The target is a K Homology domain-containing protein from Archaea.

Target sequence: MEFRQVVKVPRDRIGVLIGKDGMVKEMVEKRCNVKLYIDGNDDDVSVAIVSKDDTSTSTPPHTTPTPTVSTSSTSTSAEAIDINVFKAVEFVTAIARGFSPDRAMRLINDEECMINVINLKDHVGRSHNALQRIKGRLIGSNGKARRLMEELTGAYISVYGHYVAIIGKAEEVRLAGEAVTMLINGSMHSTVYNMLQKARRRAKMERLKLWEDEEDVGYLDANSKSDVGSGSSGGDDEV

Starting binder sequence: DVFDFFANSPTRENAIRYAYRGLLMFRRAVRNPEPPSPDELRELRRRIREVLEKYREKFPDDEEIQELIDALLEAIEELQ

Computed backbone of the complex, before any changes:
Amino acid sequence: MEFRQVVKVPRDRIGVLIGKDGMVKEMVEKRCNVKLYIDGNDDDVSVAIVSKDDTSTSTPPHTTPTPTVSTSSTSTSAEAIDINVFKAVEFVTAIARGFSPDRAMRLINDEECMINVINLKDHVGRSHNALQRIKGRLIGSNGKARRLMEELTGAYISVYGHYVAIIGKAEEVRLAGEAVTMLINGSMHSTVYNMLQKARRRAKMERLKLWEDEEDVGYLDANSKSDVGSGSSGGDDEV
Amino acid sequence: DVFDFFANSPTRENAIRYAYRGLLMFRRAVRNPEPPSPDELRELRRRIREVLEKYREKFPDDEEIQELIDALLEAIEELQ
């Protein structure tokens, strides 16, 4: 049974997914060893992502959510999940949520990189004015808020439509997601930036603490270095 | 905590993707040349199961998600 997935892509993003002369689509198909089938007759276009290994004789799958069961109840097993199809799914999702192909390539190039999507309507309801106000807060004057959050977290952030999408490693996504949520809930930008700076300093101190444990440097364990992270090697996740 | 963050942010699309990510994360851990201890693997499986079950509760009438989550939970239990 071939592994396949379908992603809904806004019609106005299909041109970005295909790229000039089809170059983006061809690049994704080559890098991920997949075939993309673009079939849409609505505002949201269905993009089917299928592994190339067994697709040479198949007709295009064309259905949006495809039941993959044929003869037996072929379940989704750990062995059936194709990492390349999954990477292509995340790439197409990133394009759908407003990322350029260059930025979305991080998902293909870095196995640990993931995408998180936040639906703004879940946080501010369906008021158009509230949505536009929150988008304005997230982007900031000349895009400065978004860029600073990217700098402080290492994540990529896109605000497009009624979504915020974040590309990065798991901790980068968590931090950027917290920053975005704080801004949605009305926190001041300075509060958010201070939180992000503190998280960055904590991560640096955890690396130094690991260094001290390996070297057993006694003069660095003074009371001026009271450590809070004895039970946690990650960030502070009070929730 | 990364697990709590992902559990609390589920659009339908996110839930499907993160469910697959949970399985892939566990498979990667089990197949690591220097795998985590059995206790650490048990805790990782438990944390992933909790996230998947929260997704199942969030979409109780979505048969596709219910079937997906059931299949993924079974797959995680079979990995050793």
């Amino acid at each position: 049974m071939e592994f396949r997935q379908v992603v809904k892509v806004p019609r106005d993003r299909i041109g970005v997914l295909i790229g000039k002369d089809g170059m983006v689509k061809e690049m994704v198909e080559k890098r991920c060893n997949v075939k993309l089938y673009i079939d849409g007759n609505d505002d949201d276009v269905s993009v089917a992502i299928v592994s190339k290994d067994d697709t040479s004789t198949s007709t295009p799958p064309h259905t949006t959510p495809t039941p993959t069961v044929s003869t037996s109840s072929t379940s989704t097993s750990a062995e059936a999940i194709d990492i390349n199809v999954f990477k292509a799914v995340e790439f197409v999702t990133a394009i759908a949520r407003g990322f350029s192909p260059d930025r979305a390539m991080r998902l293909i190039n870095d196995e640990e990189c993931m995408i998180n999507v936040i639906n703004l309507k879940d946080h501010v309801g369906r008021s158009h004015n509230a949505l536009q106000r929150i988008k304005g807060r997230l982007i900031g004057s000349n895009g400065k808020a978004r860029r600073l959050m990217e700098e402080l977290t290492g994540a990529y952030i896109s605000v497009y439509g009624h979504y915020v999408a974040i590309i990065g490693k798991a901790e980068e996504v968590r931090l950027a997601g917290e920053a975005v949520t704080m801004l949605i809930n009305g926190s001041m930008h300075s509060t958010v930036y201070n939180m992000l700076q503190k998280a960055r300093r904590r991560a640096k101190m955890e690396r130094l603490k690991l260094w001290e444990d390996e070297e057993d440097v006694g003069y660095l364990d003074a009371n001026s270095k009271s450590d809070v992270g004895s039970g946690s090697s990650g960030g502070d996740d009070e929730v | 905590d990364v697990f709590d963050f992902f559990a609390n942010s589920p659009t339908r699309e996110n839930a499907i993707r993160y469910a697959y990510r949970g399985l892939l994360m566990f498979r990667r851990a089990v197949r690591n040349p220097e795998p985590p201890s059995p206790d650490e693997l048990r805790e990782l499986r438990r944390r992933i199961r909790e996230v998947l079950e929260k997704y199942r509760e969030k979409f109780p009438d979505d048969e596709e998600i219910q079937e997906l989550i059931d299949a993924l939970l079974e797959a995680i239990e079979e990995l050793q």

Every structure described here, and every gain, loss or lack of change in binding, is a computational estimate rather than a measurement.

V2→I with A71→L is predicted to leave the binder about as good as before. In binder helix 1, V2 only grazes target A170, E171 and R174, while isoleucine settles against A170. In helix 4, leucine reaches target S77 and I81, where alanine had no lasting contact. Losses elsewhere, including binder F6's contact with target V173, may offset these additions. The starting design remains the baseline.

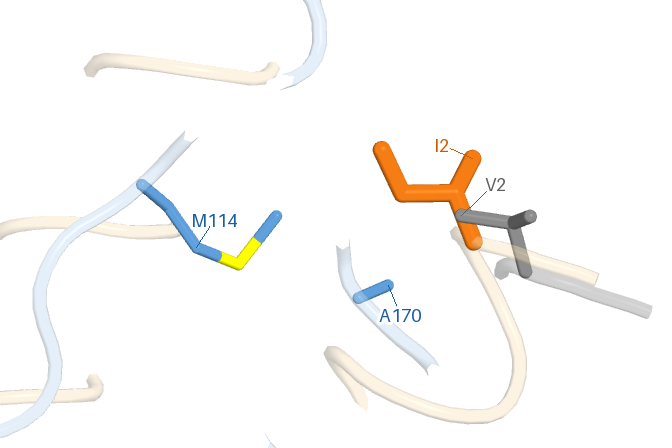
V2→I beside target M114 and A170, with the old side chain in gray, the new one in orange and target residues in blue. Each close-up shows one of several predicted models, with close polar atoms joined by dashes; some don't hold up in repeat predictions, and the text doesn't count them.

There is reason to expect that F5→N with R27→Q makes binding much weaker. In the baseline, F5 of helix 1 lies against target N116, R174 and G177, and R27 of helix 2 hydrogen-bonds to the backbone of target A78. The variant cannot be placed reliably, so its contacts are unknown. Losing the broad aromatic face or the long hydrogen-bond donor could each be costly, and neither mutation is kept.

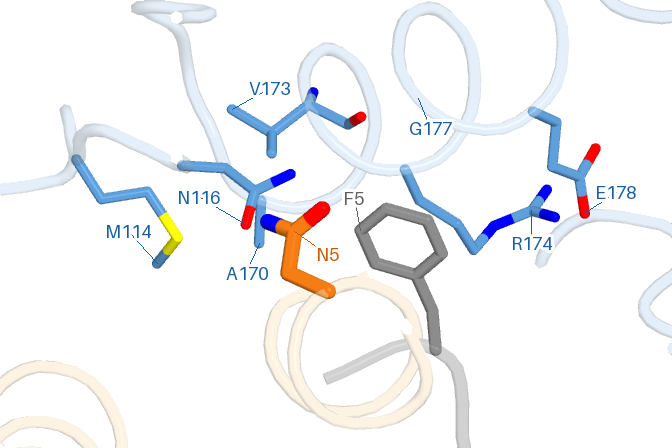
F5→N, overlaid on the baseline pose, near target N116, R174 and G177.

The variant with Y18→F and L23→F, both in helix 2, looks computationally like a worse binder than the baseline. Y18 hydrogen-bonds to target N116 and the backbone of I115, while L23 rests on target A78 and I81. The mutations remove a hydroxyl at one site and add bulk at the other, but the modelled pose is too uncertain to show which matters. The baseline stands.

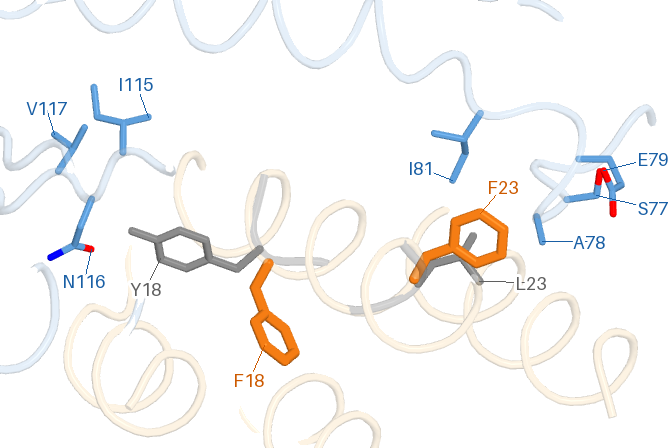
Y18→F and L23→F, overlaid on the baseline pose, near target A78, I81, I115 and N116.

For the variant with Y20→M and R21→N, predicted binding strength grows greatly. At position 20 in helix 2, methionine keeps tyrosine's contacts with target I81 and F86 but gives up F3. Next door, asparagine stays against target F86 and M114, replaces arginine's salt bridge to E90 with a hydrogen bond, and loses the bond to the C113 backbone.

The binder shifts, bringing its V2 onto target A170 and its F5 onto E178, while its E13 and R28 lose salt bridges to target R97 and E112. The smaller side chains may let the helix seat better, although their contributions cannot be separated. This variant becomes the baseline.

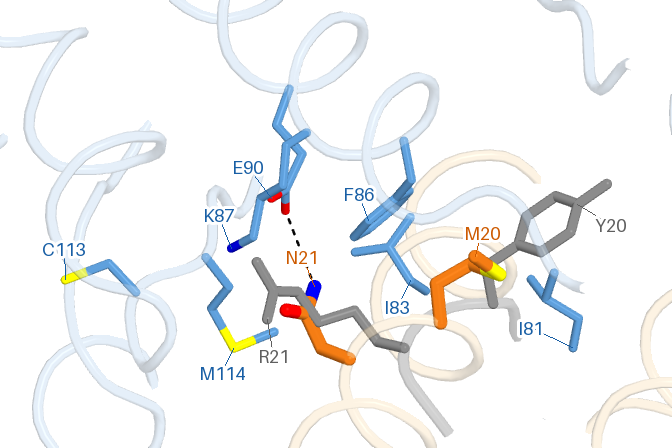
Y20→M and R21→N among target I81, F86, E90, C113 and M114.

Y18→N leaves the binder stronger in the prediction. The helix 2 tyrosine lies against target M114 and N116 and hydrogen-bonds to the latter, whereas asparagine merely brushes N116. Those local losses do not explain the gain, but the pose shifts again: binder R17 moves from target V117 to F86, and binder R27 recovers its hydrogen bond to the target A78 backbone. Removing the ring may allow a better overall fit. The mutation is carried forward.

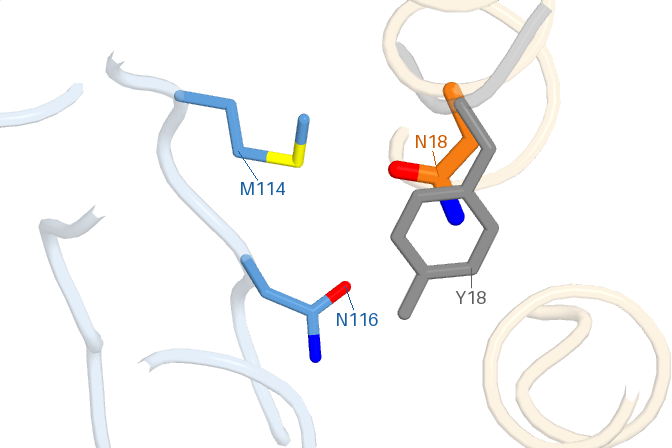
Y18→N beside target M114 and N116.

F6→I can be expected to make binding much weaker. From helix 1, phenylalanine spans target M114 on a strand and A170 and V173 on a helix. Isoleucine reaches only M114, and binder F5 loses target E178. Both side chains are hydrophobic, so the ring's reach and flat shape are probably what this patch needs. F6 stays.

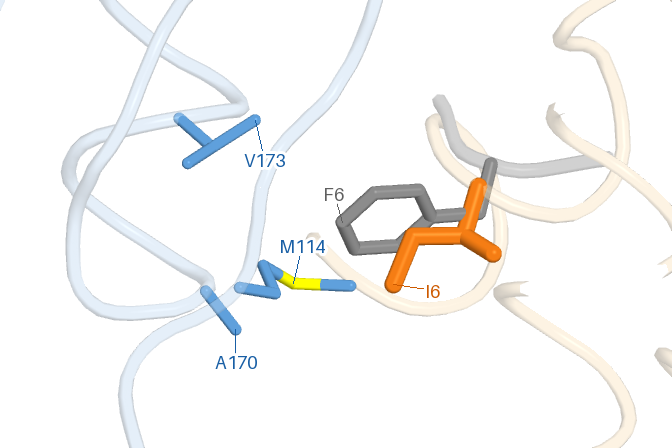
F6→I with target M114, A170 and V173.

The N21→M variant looks like a worse binder than the baseline in the model. Methionine preserves this helix 2 position's contacts with target F86 and M114 but cannot maintain the hydrogen bond to E90. Binder R28 also trades its contacts with target E111 for a salt bridge to E112. The likely lesson is that the E90 carboxylate needs a polar partner here, and N21 is retained.

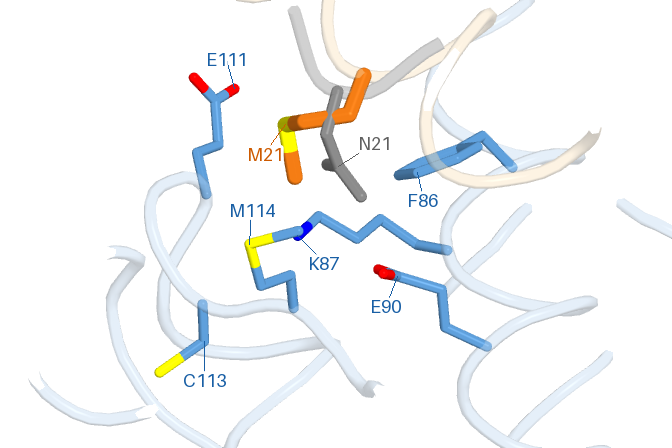
N21→M near target F86, E90 and M114.

With R17→M and E78→R, computed binding strength shrinks. In helix 2, R17 lies against target F86, while methionine turns to E90, T93 and I115. In helix 4, the change of charge only swaps a glancing contact with target S77 for one with A78. Binder N21 loses target F86 and binder R27 loses its backbone hydrogen bond, which may outweigh a restored salt bridge from binder E13 to target R97. Neither mutation is tested alone or kept.

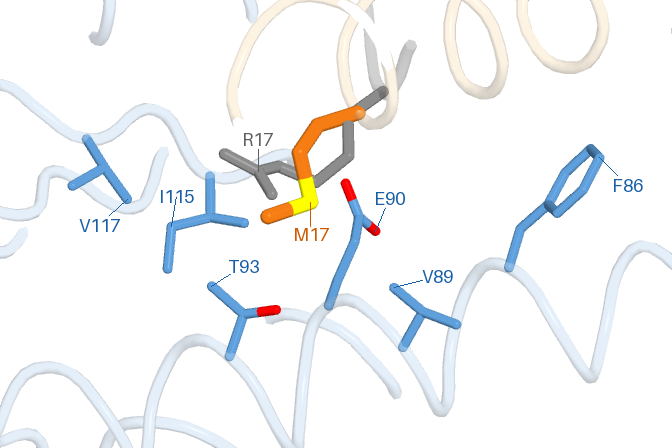
R17→M near target F86, E90, T93 and I115.

F5→Y with L23→F leaves a binder that is predicted to be stronger. In helix 1, tyrosine keeps the aromatic face against target R174, G177 and E178, though not V173, and its hydroxyl may suit these charged surroundings. In helix 2, phenylalanine covers target A78 as well as the I81 that leucine touches. Binder R17 gains a hydrogen bond to the target I115 backbone, and binder N18 takes over from N14 in bonding to target N116.

L23→F also appeared in a weaker variant, so its partner mutation or the surrounding sequence evidently matters. The credit here belongs to the pair, and both enter the baseline.

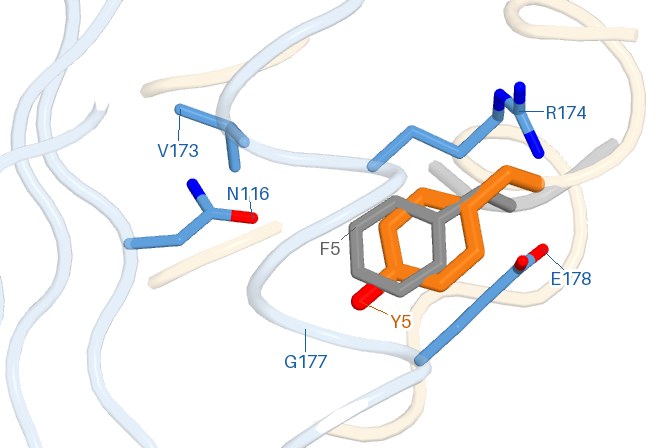
F5→Y near target V173, R174, G177 and E178.

The model gives reason to expect much weaker binding from P10→K with N14→E. The loop proline has no stable target contact, and lysine only skims target D122. In helix 2, N14 sits against target N116 and hydrogen-bonds to the V117 backbone, while glutamate just grazes V117. Binder F6 also loses target A170 and V173. Glutamate cannot donate a hydrogen bond as asparagine can, and removing proline may loosen the loop. Both mutations are dropped.

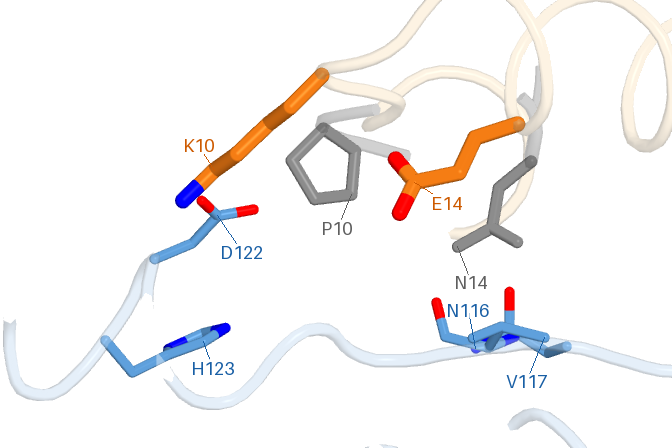
P10→K and N14→E near target N116, V117 and D122.

The variant combining N14→E with E78→A looks like a worse binder by prediction. Glutamate again lacks the bond to the target V117 backbone, and alanine in helix 4 gives up the contact with target T76. Binder N18's hydrogen bond to target N116 disappears too, although binder Y5 forms one. Two weaker variants sharing N14→E suggest that the amide matters, though neither isolates it. The baseline is unchanged.

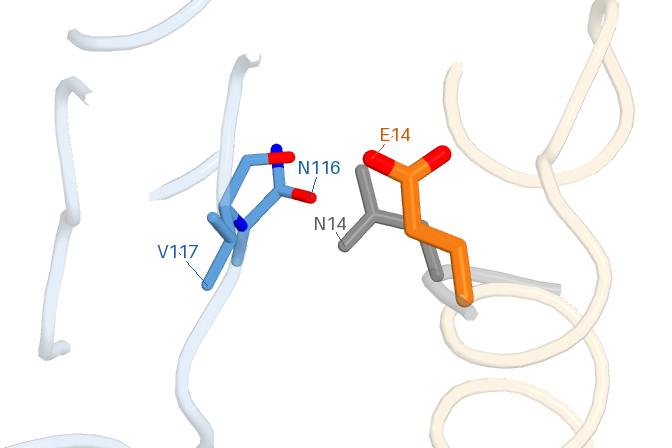
N14→E beside target N116 and V117.

For N21→Y with R27→F, both in helix 2, modelled binding strength falls sharply. Tyrosine keeps target M114 and bonds to the E112 backbone but abandons F86 and E90. Phenylalanine meets target I83 at the expense of arginine's bond to the A78 backbone. The binder shifts, placing its R28 in a salt bridge with target E111 but also near the like-charged K87. Rings seem poor substitutes for this pair of polar side chains, and the variant is set aside.

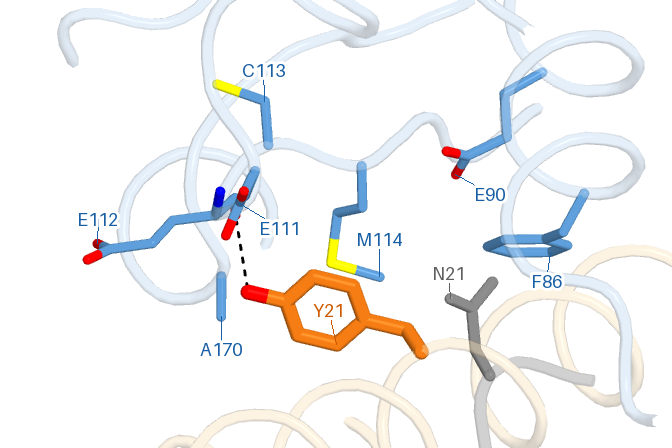
N21→Y near target F86, E90, E112 and M114.

V2→I on its own leaves an equally good binder in the prediction. Valine in helix 1 already touches target A170 and R174, and isoleucine adds E171. An extra carbon beside a charged side chain apparently offers little, so the baseline keeps valine.

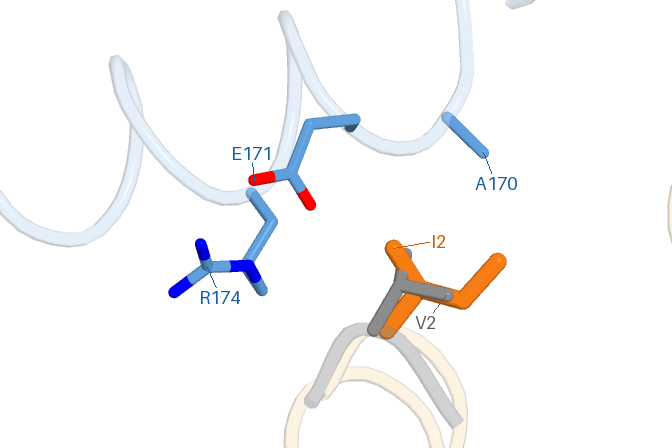
V2→I with target A170, E171 and R174.

There is reason to expect that V2→I with R28→E makes binding much weaker. Isoleucine now touches target E171 and R174 rather than A170. In helix 2, R28 lies along target E111 and E112 and hydrogen-bonds to the E111 backbone, whereas glutamate loses these contacts and brings a negative charge close to E111. Binder R27's backbone bond is lost as well. Since V2→I alone is neutral, the charge reversal beside this acidic loop is the likely cause. Neither mutation is adopted.

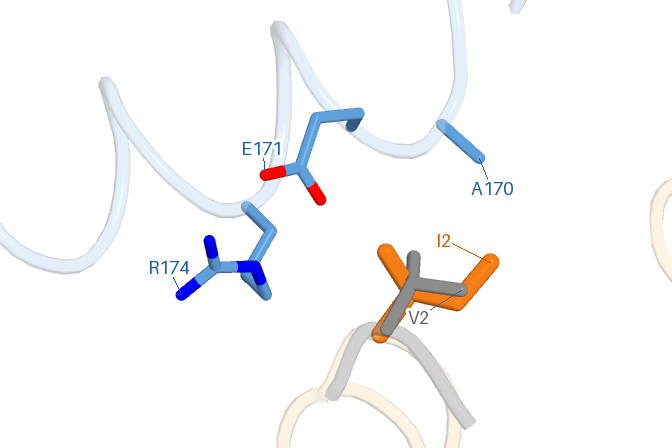
V2→I near target A170, E171 and R174.

The E67→M variant looks like neither a better nor a worse binder in the model. At this helix 4 position, glutamate and methionine alike make only fleeting contact with target M1. The site is probably too peripheral for the swap to count, and E67 stays.

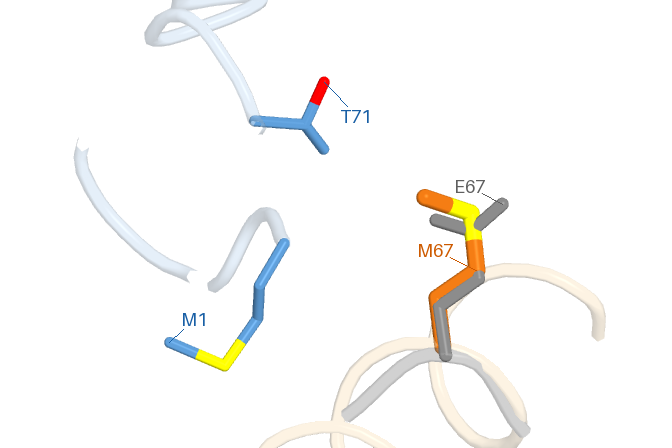
E67→M near target M1 and T71.

For the L24→Q variant, predicted binding strength declines. Leucine in helix 2 rests against target I83 and F86, while glutamine keeps only I83. Binder F23 also loses target A78, and binder N18 loses its bond to target N116. A polar amide probably suits this hydrophobic patch less well, so leucine is retained.

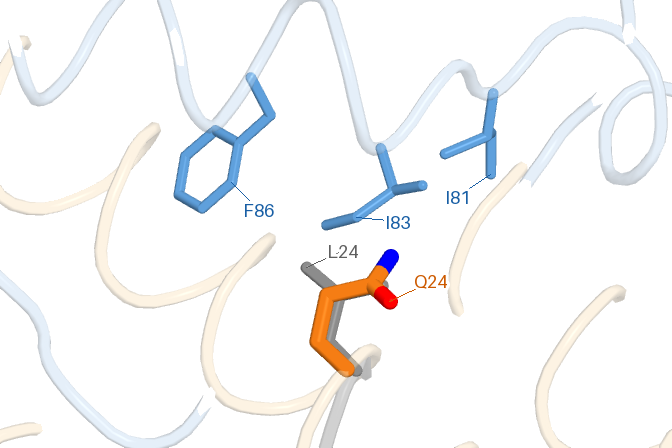
L24→Q among target I81, I83 and F86.

The best design overall carries F5→Y, Y18→N, Y20→M, R21→N and L23→F. It has a confidently modelled interface and is predicted to bind much more strongly than the starting design.

Final binder sequence: DVFDYFANSPTRENAIRNAMNGFLMFRRAVRNPEPPSPDELRELRRRIREVLEKYREKFPDDEEIQELIDALLEAIEELQ

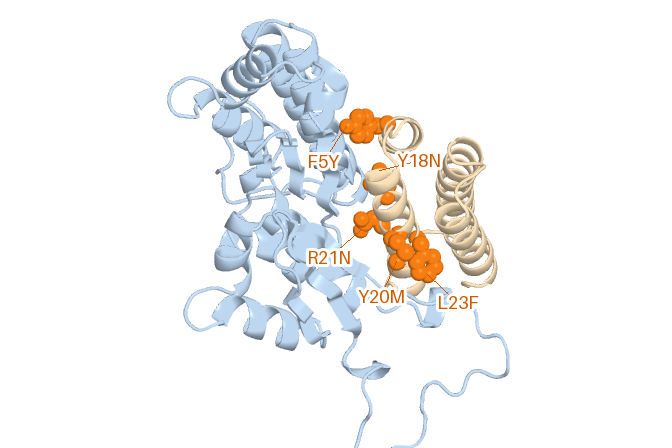
The final complex, with the target in pale blue, the binder in pale orange and the mutated side chains as orange spheres.

For this target, the predictions favor an interface carried by binder helices 1 and 2. Helix 1 supplies aromatic rings, with Y5 against target R174, G177 and E178, and F6 spanning target M114, A170 and V173. Helix 2 supplies hydrophobic M20, F23 and L24 to cover target F3, A78, I81, I83 and F86.

Around these, the predictions favor small amides and arginines. Binder N21 bonds to target E90, N18 to N116 and N14 to the V117 backbone, while binder R17, R27 and R28 reach the target backbone at I115, A78 and E111. The clearest things to avoid are isoleucine at binder position 6, a return to tyrosine at 18, methionine at 21, glutamine at 24 and a negative charge at 28. Glutamate at 14 is also suspect, while isoleucine at 2 and methionine at 67 bring no predicted benefit.